Exposed hydrophobic side chains lie among charged groups at this site on the eukaryotic U6 snRNA-associated Sm-like protein LSm6. A binder, here an antibody Fv, faces the problem of covering the greasy surfaces without stripping water from polar groups that it leaves unpaired. All structures and outcomes below are computed from a structural model, so they are plausible but unmeasured.

Target sequence: MSLRKQTPSDFLKQIGRPVVVKLNSGVDYRGVLACLDGYMNIALEQTEEYVNGQLKNKYGDAFIRGNNVLYISTQKRRM

Starting Fv: VH: EVQLVESGGGLVQPGGSLRLSCAASGFTLDYTIINWVRQAPGKGLEWVGEIINLRHSPTTHYAESVKGRFTISRDDSKNSLYLQMNSLKTEDTAVYYCARQNILSYIYGSPGSGEMPWGQGTTVTVSS VL: DIVMTQTPLSLSVTPGQPASISCKSSQSLLVGGGKQALNWVLQKPGQSPQRLIYEASKRDSGVPDRFSGSGSGTDFTLKISRVEAEDVGVYYCMQSYTVLTFGQGTKLEIK

This is the structural model for those sequences.
């Protein structure tokens, strides 16, 4: 993966779809992207928290402040 | 058209309680951040707390000076927010404002760069 | 925990002259998308606060172009190129990197 500076416009088409949000802390949040703003503040729905690849918590709605966001990924997985 | 209106201020004795209201019109609360900000007489602006209005489970945060005493809540039936203030102290005397900070504009994906409306304020006086 | 420090705390300006207000934050305000979470708010006498500048340098709608914001990281400046009588009030810098935190305010008066 090539890490580059992401902007909110990179993810407008992903609203309503699953994403992974990686935080600067190394924690991942997986959920449905509900909205974001110009600061990369992110609202997720049906959210799961992963630490070191392990599911640690499930949430309904989650808010992630943009200052904590390292990147957003849109990788899809076969079930 | 977009408007916030605070109400519920008044005179209360130390140790008392008071509930302020912030009525929103022209927008729905979902996916907004609403802040309570206060201003003591002759002083600057001080952040009190926020409510992050997610669809189902809003999240709140508070300044250390009010944590444990103040609670922000939401009433969708009235498109309103409340600031419940308990164990009031004289240093809580201030004009209280609500202000919108938006994480979502209209319909998914619009950047939240819109206006930051403030209400007119409601005055709380804590005095014996 | 972010401390916002404004200088000066008071300005007295002859109409038509420039004014400049400095704001320093205790940590960087750089957020995602390369933006600076620094705002300038004006409270005119007897009025509610109103935001003038967001993202360090962008003017809100209806704000005259004599107002300009600049800076990045921890050091920010608001400039008024030619002060007018309607510019009197208290100017606050406000970080929105985490929650909201305000500087002490700078009172602008006409000499």
């Amino acid at each position: 993966m090539s890490l580059r500076k992401q902007t909110p416009s990179d993810f407008l088409k992903q609203i309503g779809r699953p994403v992974v949000v990686k935080l600067n802390s190394g924690v991942d949040y997986r959920g449905v992207l509900a909205c974001l703003d110009g600061y990369m503040n992110i609202a997720l729905e049906q959210t799961e928290e992963y630490v070191n690849g392990q599911l640690k918590n499930k949430y309904g709605d989650a808010f992630i402040r943009g200052n904590n966001v390292l990147y957003i990924s849109t990788q899809k997985r076969r079930m | 058209e977009v408007q916030l209106v605070e109400s519920g201020g008044g005179l209360v004795q130390p140790g008392g309680s008071l509930r302020l209201s912030c009525a929103a019109s022209g927008f729905t609360l979902d996916y907004t951040i609403i802040n309570w900000v206060r201003q003591a007489p002759g002083k600057g602006l001080e952040w009190v707390g926020e409510i992050i209005n997610l669809r189902h489970s809003p999240t709140t945060h508070y300044a250390e000076s009010v944590k444990g005493r103040f609670t922000i809540s939401r009433d969708d039936s009235k498109n309103s927010l409340y600031l419940q203030m308990n164990s009031l102290k004289t240093e809580d005397t201030a004009v209280y404002y609500c202000a919108r900070q938006n994480i979502l504009s209209y319909i998914y994906g619009s950047p939240g760069s819109g206006e930051m409306p403030w209400g007119q304020g409601t005055t709380v006086t804590v005095s014996s | 925990d972010i401390v916002m420090t404004q200088t000066p705390l008071s300005l007295s300006v002859t109409p038509g002259q420039p004014a400049s207000i400095s704001c320093k934050s205790s940590q960087s305000l750089l957020v995602g998308g390369g933006k600076q979470a620094l705002n300038w708010v004006l409270q005119k006498p007897g009025q509610s606060p109103q935001r003038l500048i967001y993202e360090a340098s962008k003017r809100d709608s209806g704000v005259p172009d004599r107002f300009s914001g600049s800076g990045s990281g921890t050091d920010f400046t608001l400039k008024i190129s030619r002060v007018e009588a309607e510019d009197v009030g208290v100017y606050y810098c406000m970080q929105s990197y985490t929650v909201l935190t305000f500087g002490q305010g700078t009172k602008l008066e006409i000499k």

Binder residues are labelled heavy or light, and numbering runs sequentially along each chain. At the start, the heavy chain covers target Cys35 and Phe63 and pairs with target Glu45, Asp61 and Arg65, while the light chain gathers around target Tyr39. Each variant is made from, and compared with, the best design so far, called the template.

## Variant 1: heavy 52 and 56

Heavy Ile52→Asn and His56→Asn alter CDR-H2, where the isoleucine rests on target Phe63 and the histidine packs against and hydrogen-bonds to target Asp61. For this variant, binding probably deteriorates sharply. The model cannot place the binder reliably, so the new contacts are unknown. Lost hydrophobic cover, lost hydrogen bonds or both could be responsible.

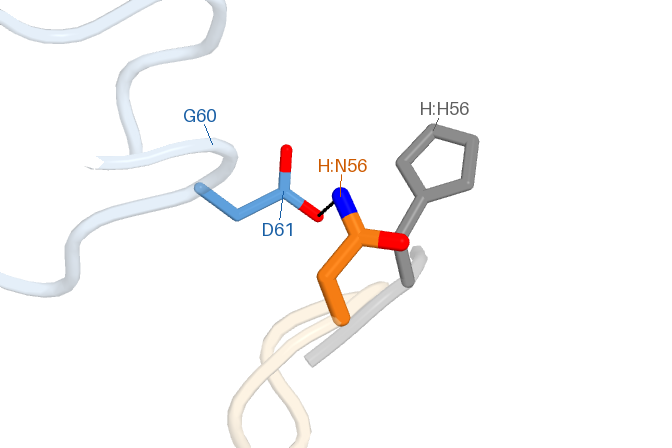
Heavy His56→Asn near target Gly60 and Asp61, with the old side chain gray, the new one orange and the target residues blue. Throughout, dashed lines are the polar contacts of just the one model drawn; the text follows the consensus of the predictions, so the two can differ.

## Variant 2: light 30

Light Leu30→His replaces a residue with no persistent target contact. The calculations indicate that the edit is roughly neutral toward complex formation, and the template stays. The histidine hydrogen-bonds to target Lys5, but such a bond may merely replace one to water.

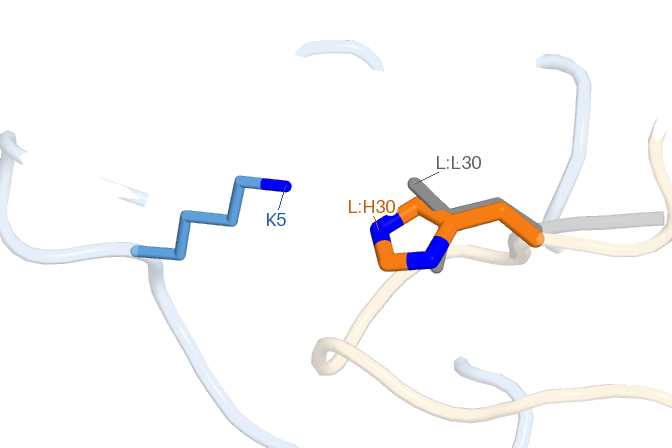
Light Leu30→His beside target Lys5.

## Variant 3: heavy 105 and light 98

Heavy Ser105→Tyr comes with light Thr98→Ala. The serine has no regular partner, while the threonine makes a backbone hydrogen bond with target Arg65. The binder bearing both is predicted to outperform the template, and replaces it.

The tyrosine only grazes target Cys35 and Leu36, and the alanine brushes target Arg65 and Asn67 without the hydrogen bond. These faint contacts do not explain the gain.

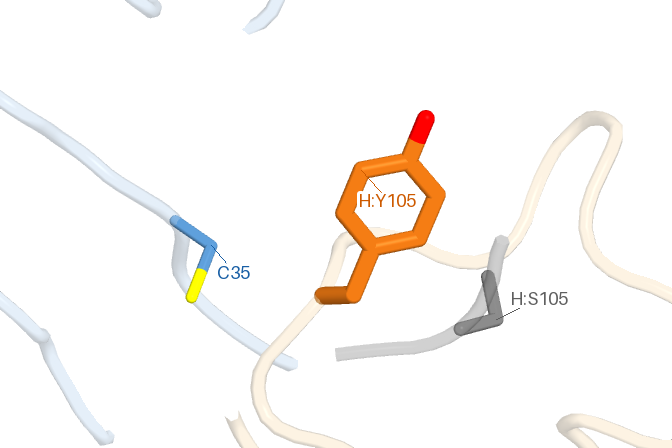
Heavy Ser105→Tyr near target Cys35, with the old binder laid onto the new pose.

## Variant 4: heavy 103 and 107, light 32 and 96

The edits are heavy Ile103→Leu and Ile107→Asp with light Gly32→Leu and Ser96→Leu. In the template, heavy Ile103 skims target Asp37 and heavy Ile107 has no lasting contact. Both light residues graze target Tyr39, and the glycine also brushes target Gly38, Met40 and Gly66. Probably, these edits leave the binder holding the target more tightly, and all are carried forward.

Heavy Leu103 packs against target Asp37 and Phe63, and light Leu32 against target Gln6 and Met40; contacts at the other edited positions are unchanged. Nearby, heavy Leu104 settles on target Cys35, and heavy Tyr105 on target Pro8 and Ser9. Closer packing is a plausible cause, though no single edit can take the credit.

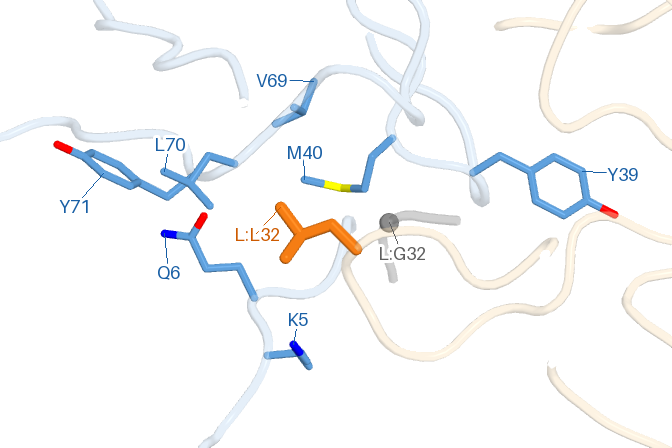
Light Gly32→Leu among target Lys5, Gln6, Tyr39, Met40 and Val69 to Tyr71.

## Variant 5: light 98

Light Ala98→Thr restores the starting residue where alanine lightly touches target Arg65 and Asn67. Binding probably improves, making this the new template.

The backbone hydrogen bond with target Arg65 returns, and light Leu96 closes on target Tyr39. These gains apparently outweigh the loss of light Lys35's packing on that tyrosine and of light Tyr97's backbone bond with target Asn67. In hindsight, variant 3 likely owes its advantage to heavy Tyr105.

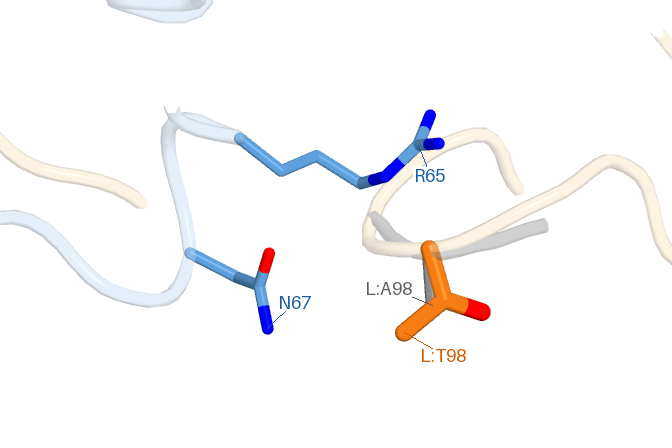
Light Ala98→Thr beside target Arg65 and Asn67.

## Variant 6: heavy 105 and light 33

Heavy Tyr105→Leu accompanies light Gly33→Ser. The tyrosine now lies across target Pro8, Ser9, Leu12, Asp37 and Gly38, with a main-chain hydrogen bond to target Leu36. The glycine makes a similar bond to target Gln6. By calculation, the pair disfavors complex formation and is dropped.

The leucine keeps its main-chain bond but covers less of the site, and heavy Leu103 stops packing on target Asp37. The serine trades target Gln6 for target Pro8, Met40 and the Gly38 backbone. Losing either the broad ring or the glycine's backbone pairing could account for the decline.

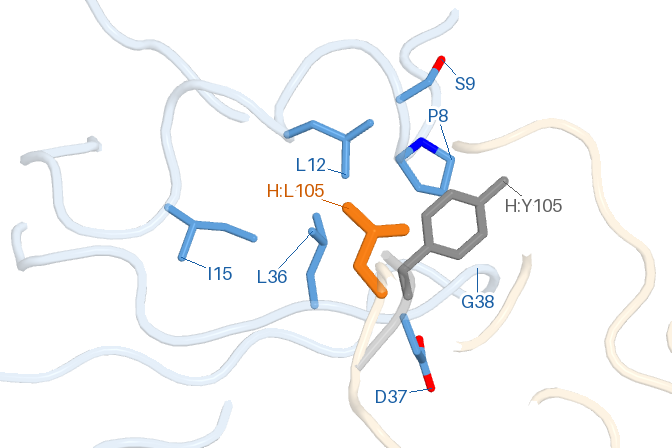
Heavy Tyr105→Leu among target Pro8, Ser9, Leu12, Ile15 and Leu36 to Gly38.

## Variant 7: heavy 103 and 105, light 32 and 36

Heavy Leu103→Phe and Tyr105→Ser join light Leu32→Gly and Gln36→Asn. The old heavy residues cover target Asp37, Phe63 and the helix around Pro8. The light leucine meets target Gln6 and Met40, and the glutamine grazes target Tyr39. This binder is predicted to underperform the template, which is retained.

The phenylalanine adds packing on target Asn41 but lacks leucine's main-chain bond to target Asp37. The other new residues make only glancing contact. Although heavy Tyr108 gains target Leu12 and light Val31 gains target Asn67, this seemingly fails to repay what is removed.

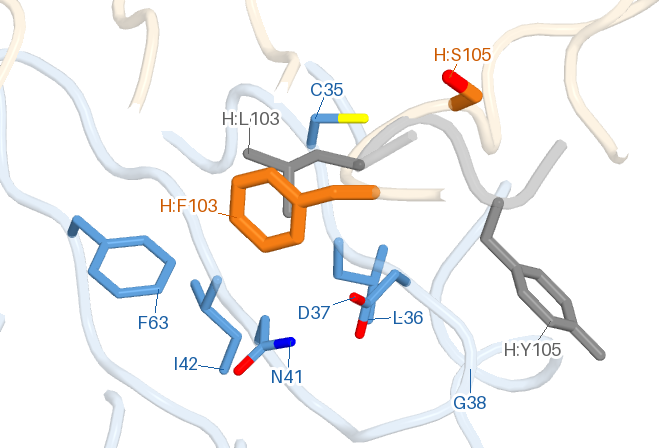
Heavy Leu103→Phe and Tyr105→Ser with target Cys35 to Gly38, Asn41, Ile42 and Phe63.

## Variant 8: heavy 31 and light 33

Heavy Tyr31→Val is paired with light Gly33→Ser. The tyrosine covers target Ala34, Cys35 and Ala43 and hydrogen-bonds to target Glu45, while the glycine pairs with the target Gln6 backbone. Probably, the edits leave binding much weaker, and neither is kept.

Valine reaches only target Cys35, which heavy Leu104 now leaves. The serine again abandons target Gln6 for target Gly38 and Met40. Since variant 6 shares that serine and suffers less, suspicion falls on the missing ring and hydroxyl, although that edit is not isolated.

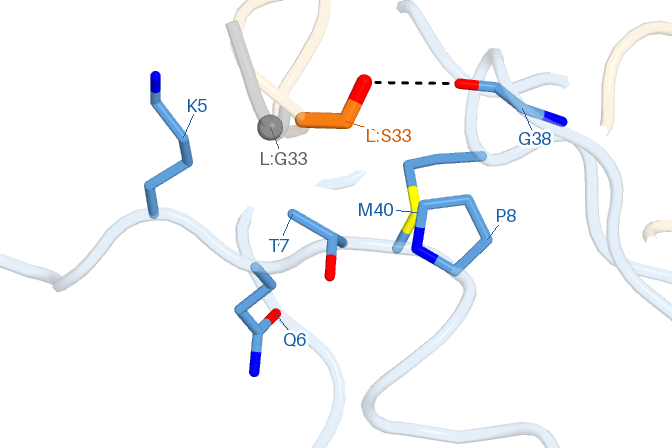
Light Gly33→Ser near target Lys5 to Pro8, Gly38 and Met40.

## Variant 9: heavy 57 and 106, light 32 and 96

This variant combines heavy Ser57→Arg and Tyr106→Phe with light Leu32→Trp and Leu96→Tyr. The serine has a backbone bond with target Asp61, and the tyrosine lies on target Leu12 and Ile15. Light Leu32 contacts target Gln6 and Met40, and light Leu96 target Tyr39. Binding probably deteriorates, so the template stands.

The arginine preserves the backbone bond, but the phenylalanine disengages. The tryptophan extends to target Tyr39, Gly66, Val69 and Leu70, and the new tyrosine hydrogen-bonds to target Tyr39. Meanwhile, light Ala37 and Asn39 lose target Tyr39, and light Gly33 loses target Gln6. The bulky rings may win their contacts by displacing better ones.

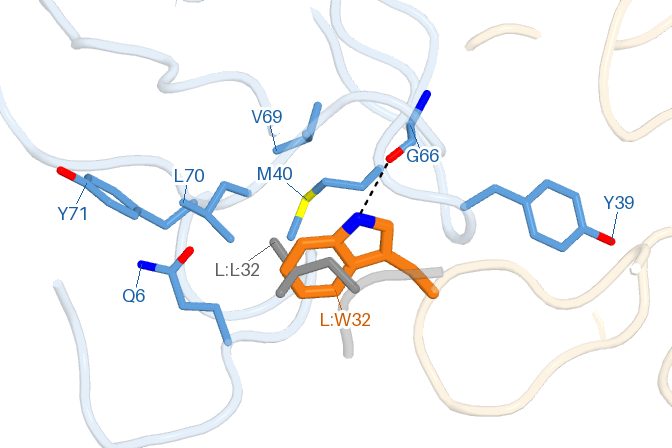
Light Leu32→Trp among target Gln6, Tyr39, Met40, Gly66 and Val69 to Tyr71.

## Variant 10: heavy 114

Heavy Gly114→Arg adds a charge at a CDR-H3 position with no stable target contact. The calculations find it about neutral toward complex formation, and it is not adopted. The arginine also finds no partner, which presumably explains the indifference.

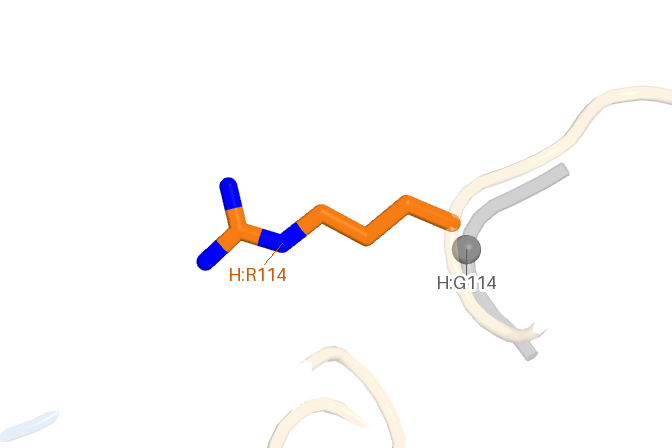
Heavy Gly114→Arg, with no target residue near enough to draw.

## Variant 11: light 36

Light Gln36→Asn, now alone, shortens an amide that just reaches target Tyr39. The binder is predicted to perform like the template, which stays. The same faint contact persists, suggesting that the loss in variant 7 comes from its other edits.

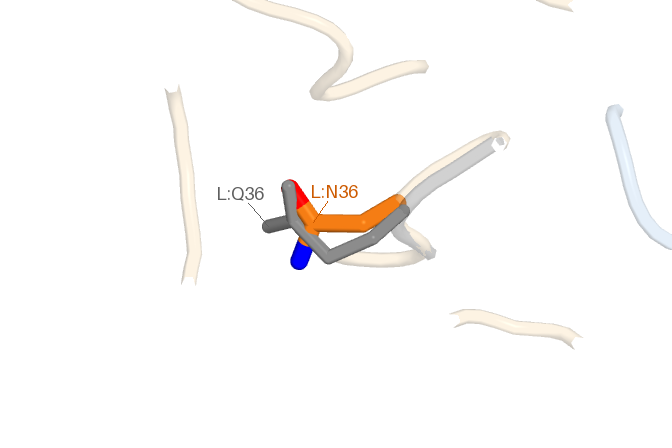
Light Gln36→Asn, with no target residue within drawing range.

## Variant 12: heavy 102

Heavy Asn102→Asp changes a residue in marginal contact with target Asp37. Probably, it leaves the binder attached less tightly, and it is discarded. The contact remains marginal, but a carboxylate now sits near another carboxylate. Repulsion is the likely cause, since charges interact without close packing.

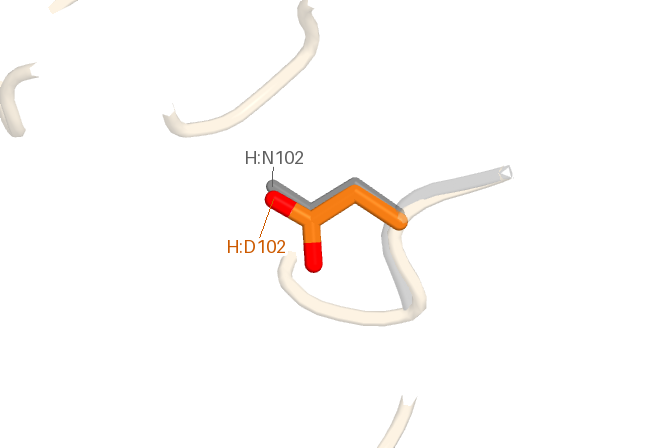
Heavy Asn102→Asp, with no target residue close enough to be shown.

## Variant 13: light 32

Light Leu32→Asn puts a polar group where leucine leans on target Gln6 and Met40. Binding probably persists about unchanged, and leucine stays in the template.

The asparagine hydrogen-bonds to the target Val69 backbone. Light Val31 picks up target Met40 and Gly66, and light Lys35 packs on target Tyr39 as light Asn39 loses its bond there. The loop appears able to compensate for the missing leucine.

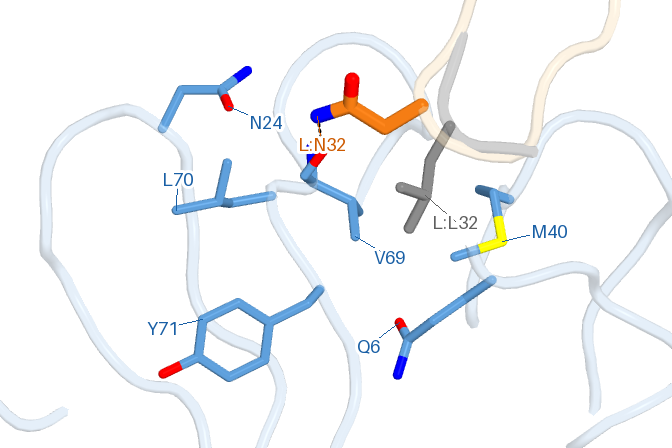
Light Leu32→Asn among target Gln6, Asn24, Met40 and Val69 to Tyr71.

## Variant 14: heavy 104

Heavy Leu104→Arg replaces a side chain resting on target Cys35. The calculations indicate that the edit favors complex formation, and it enters the template. The arginine only skims target Cys35 and Leu36, so direct contacts do not explain this. Longer-range attraction to the site's acidic residues is one possibility.

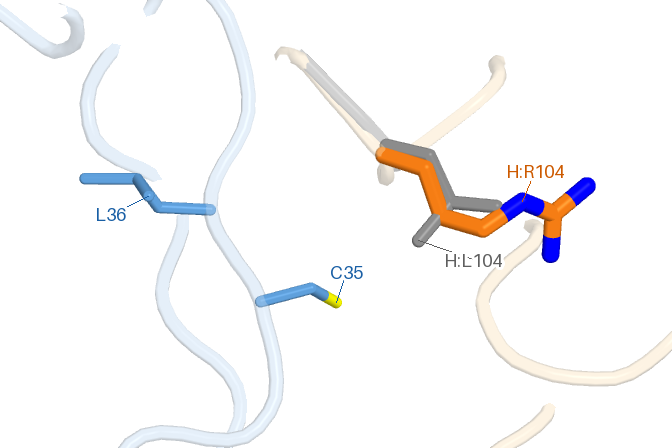
Heavy Leu104→Arg beside target Cys35 and Leu36.

## Variant 15: light 34

Light Gly34→Ala adds a methyl group where glycine brushes target Lys5. This binder is expected to match the template and is not carried forward. The alanine packs against that lysine, but a small contact with a flexible side chain is probably worth little.

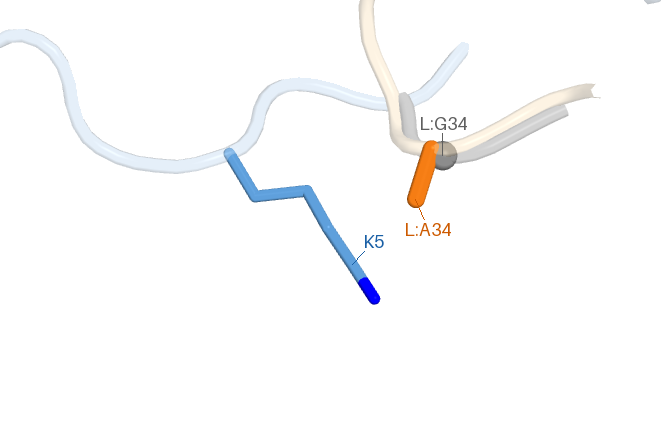
Light Gly34→Ala beside target Lys5.

## Variant 16: heavy 33

Heavy Ile33→Tyr enlarges a residue that sits against target Phe63. Probably, the edit leaves the binder gripping far less tightly, and the template is unchanged. The tyrosine still meets target Phe63 and adds packing and a hydrogen bond with target Asn41. The contacts alone do not explain the drop, though the ring may crowd a space suited to isoleucine.

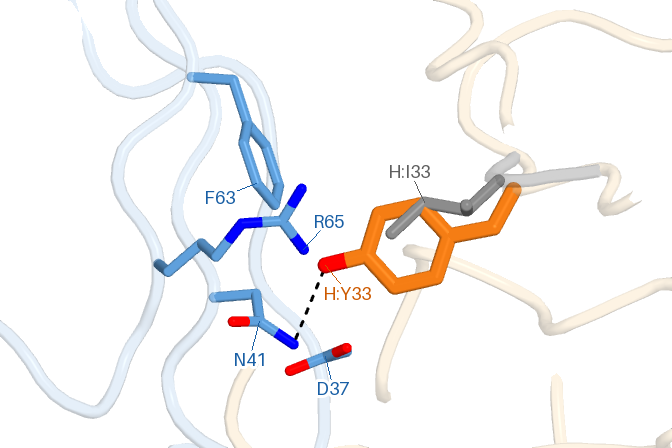
Heavy Ile33→Tyr among target Asp37, Asn41, Phe63 and Arg65.

## Variant 17: light 97 and 98

Light Tyr97→Leu and Thr98→Gly alter CDR-L3, where the tyrosine lies against target Asn67 and the threonine has its backbone bond with target Arg65. Binding probably deteriorates, and both edits are left behind.

Leucine keeps the packing, but glycine loses the bond, as alanine does. Heavy Leu103's packing on target Asp37 and light Asn39's bond to target Tyr39 also disappear. The branched threonine may hold the backbone in position, though the leucine could share the blame.

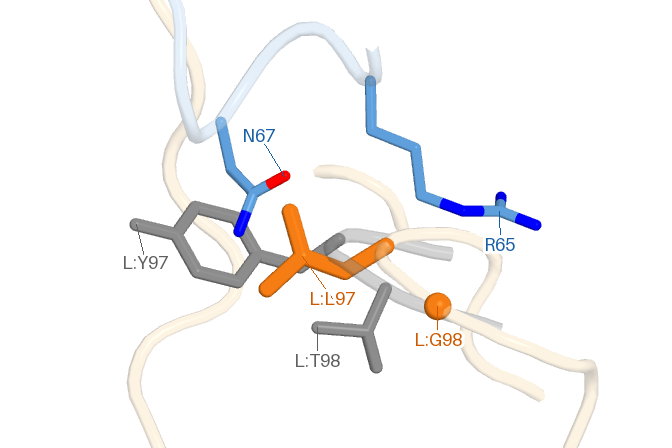
Light Tyr97→Leu and Thr98→Gly beside target Arg65 and Asn67.

## The resulting design

The best design is variant 14, predicted to bind far better than the starting Fv. It carries heavy Ile103→Leu, Leu104→Arg, Ser105→Tyr and Ile107→Asp, with light Gly32→Leu and Ser96→Leu.

Final Fv: VH: EVQLVESGGGLVQPGGSLRLSCAASGFTLDYTIINWVRQAPGKGLEWVGEIINLRHSPTTHYAESVKGRFTISRDDSKNSLYLQMNSLKTEDTAVYYCARQNLRYYDYGSPGSGEMPWGQGTTVTVSS VL: DIVMTQTPLSLSVTPGQPASISCKSSQSLLVLGGKQALNWVLQKPGQSPQRLIYEASKRDSGVPDRFSGSGSGTDFTLKISRVEAEDVGVYYCMQLYTVLTFGQGTKLEIK

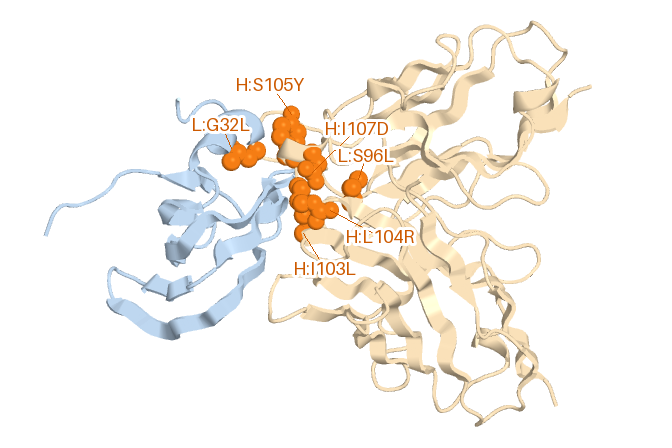
The whole final complex, with the target pale blue, the binder pale orange and the side chains that differ from the start as orange spheres.

## What LSm6 wants from a binder

On the heavy chain, the predictions favor aliphatic side chains at 33, 52, 54 and 103 around target Phe63, bordered by polar partners: heavy Glu50 for target Arg65, heavy Arg55 for target Glu45 and heavy His56 for target Asp61. They favor tyrosine at heavy 31 over the target's strands and at heavy 105 against its helix, though that evidence comes from combined edits. Arginine is preferred to leucine at heavy 104.

On the light chain, they favor threonine at 98 for the backbone bond with target Arg65, and keeping light Val31, Ala37, Asn39, Glu55 and Leu96 around target Tyr39. Light 32 accepts leucine or asparagine, while glycine looks the safer choice at light 33.

The predictions argue against an acid at heavy 102, tyrosine at heavy 33, paired asparagines at heavy 52 and 56 and, less certainly, large rings at light 32 and 96. An added contact seems worth little if it lies at the rim or disturbs the existing fit.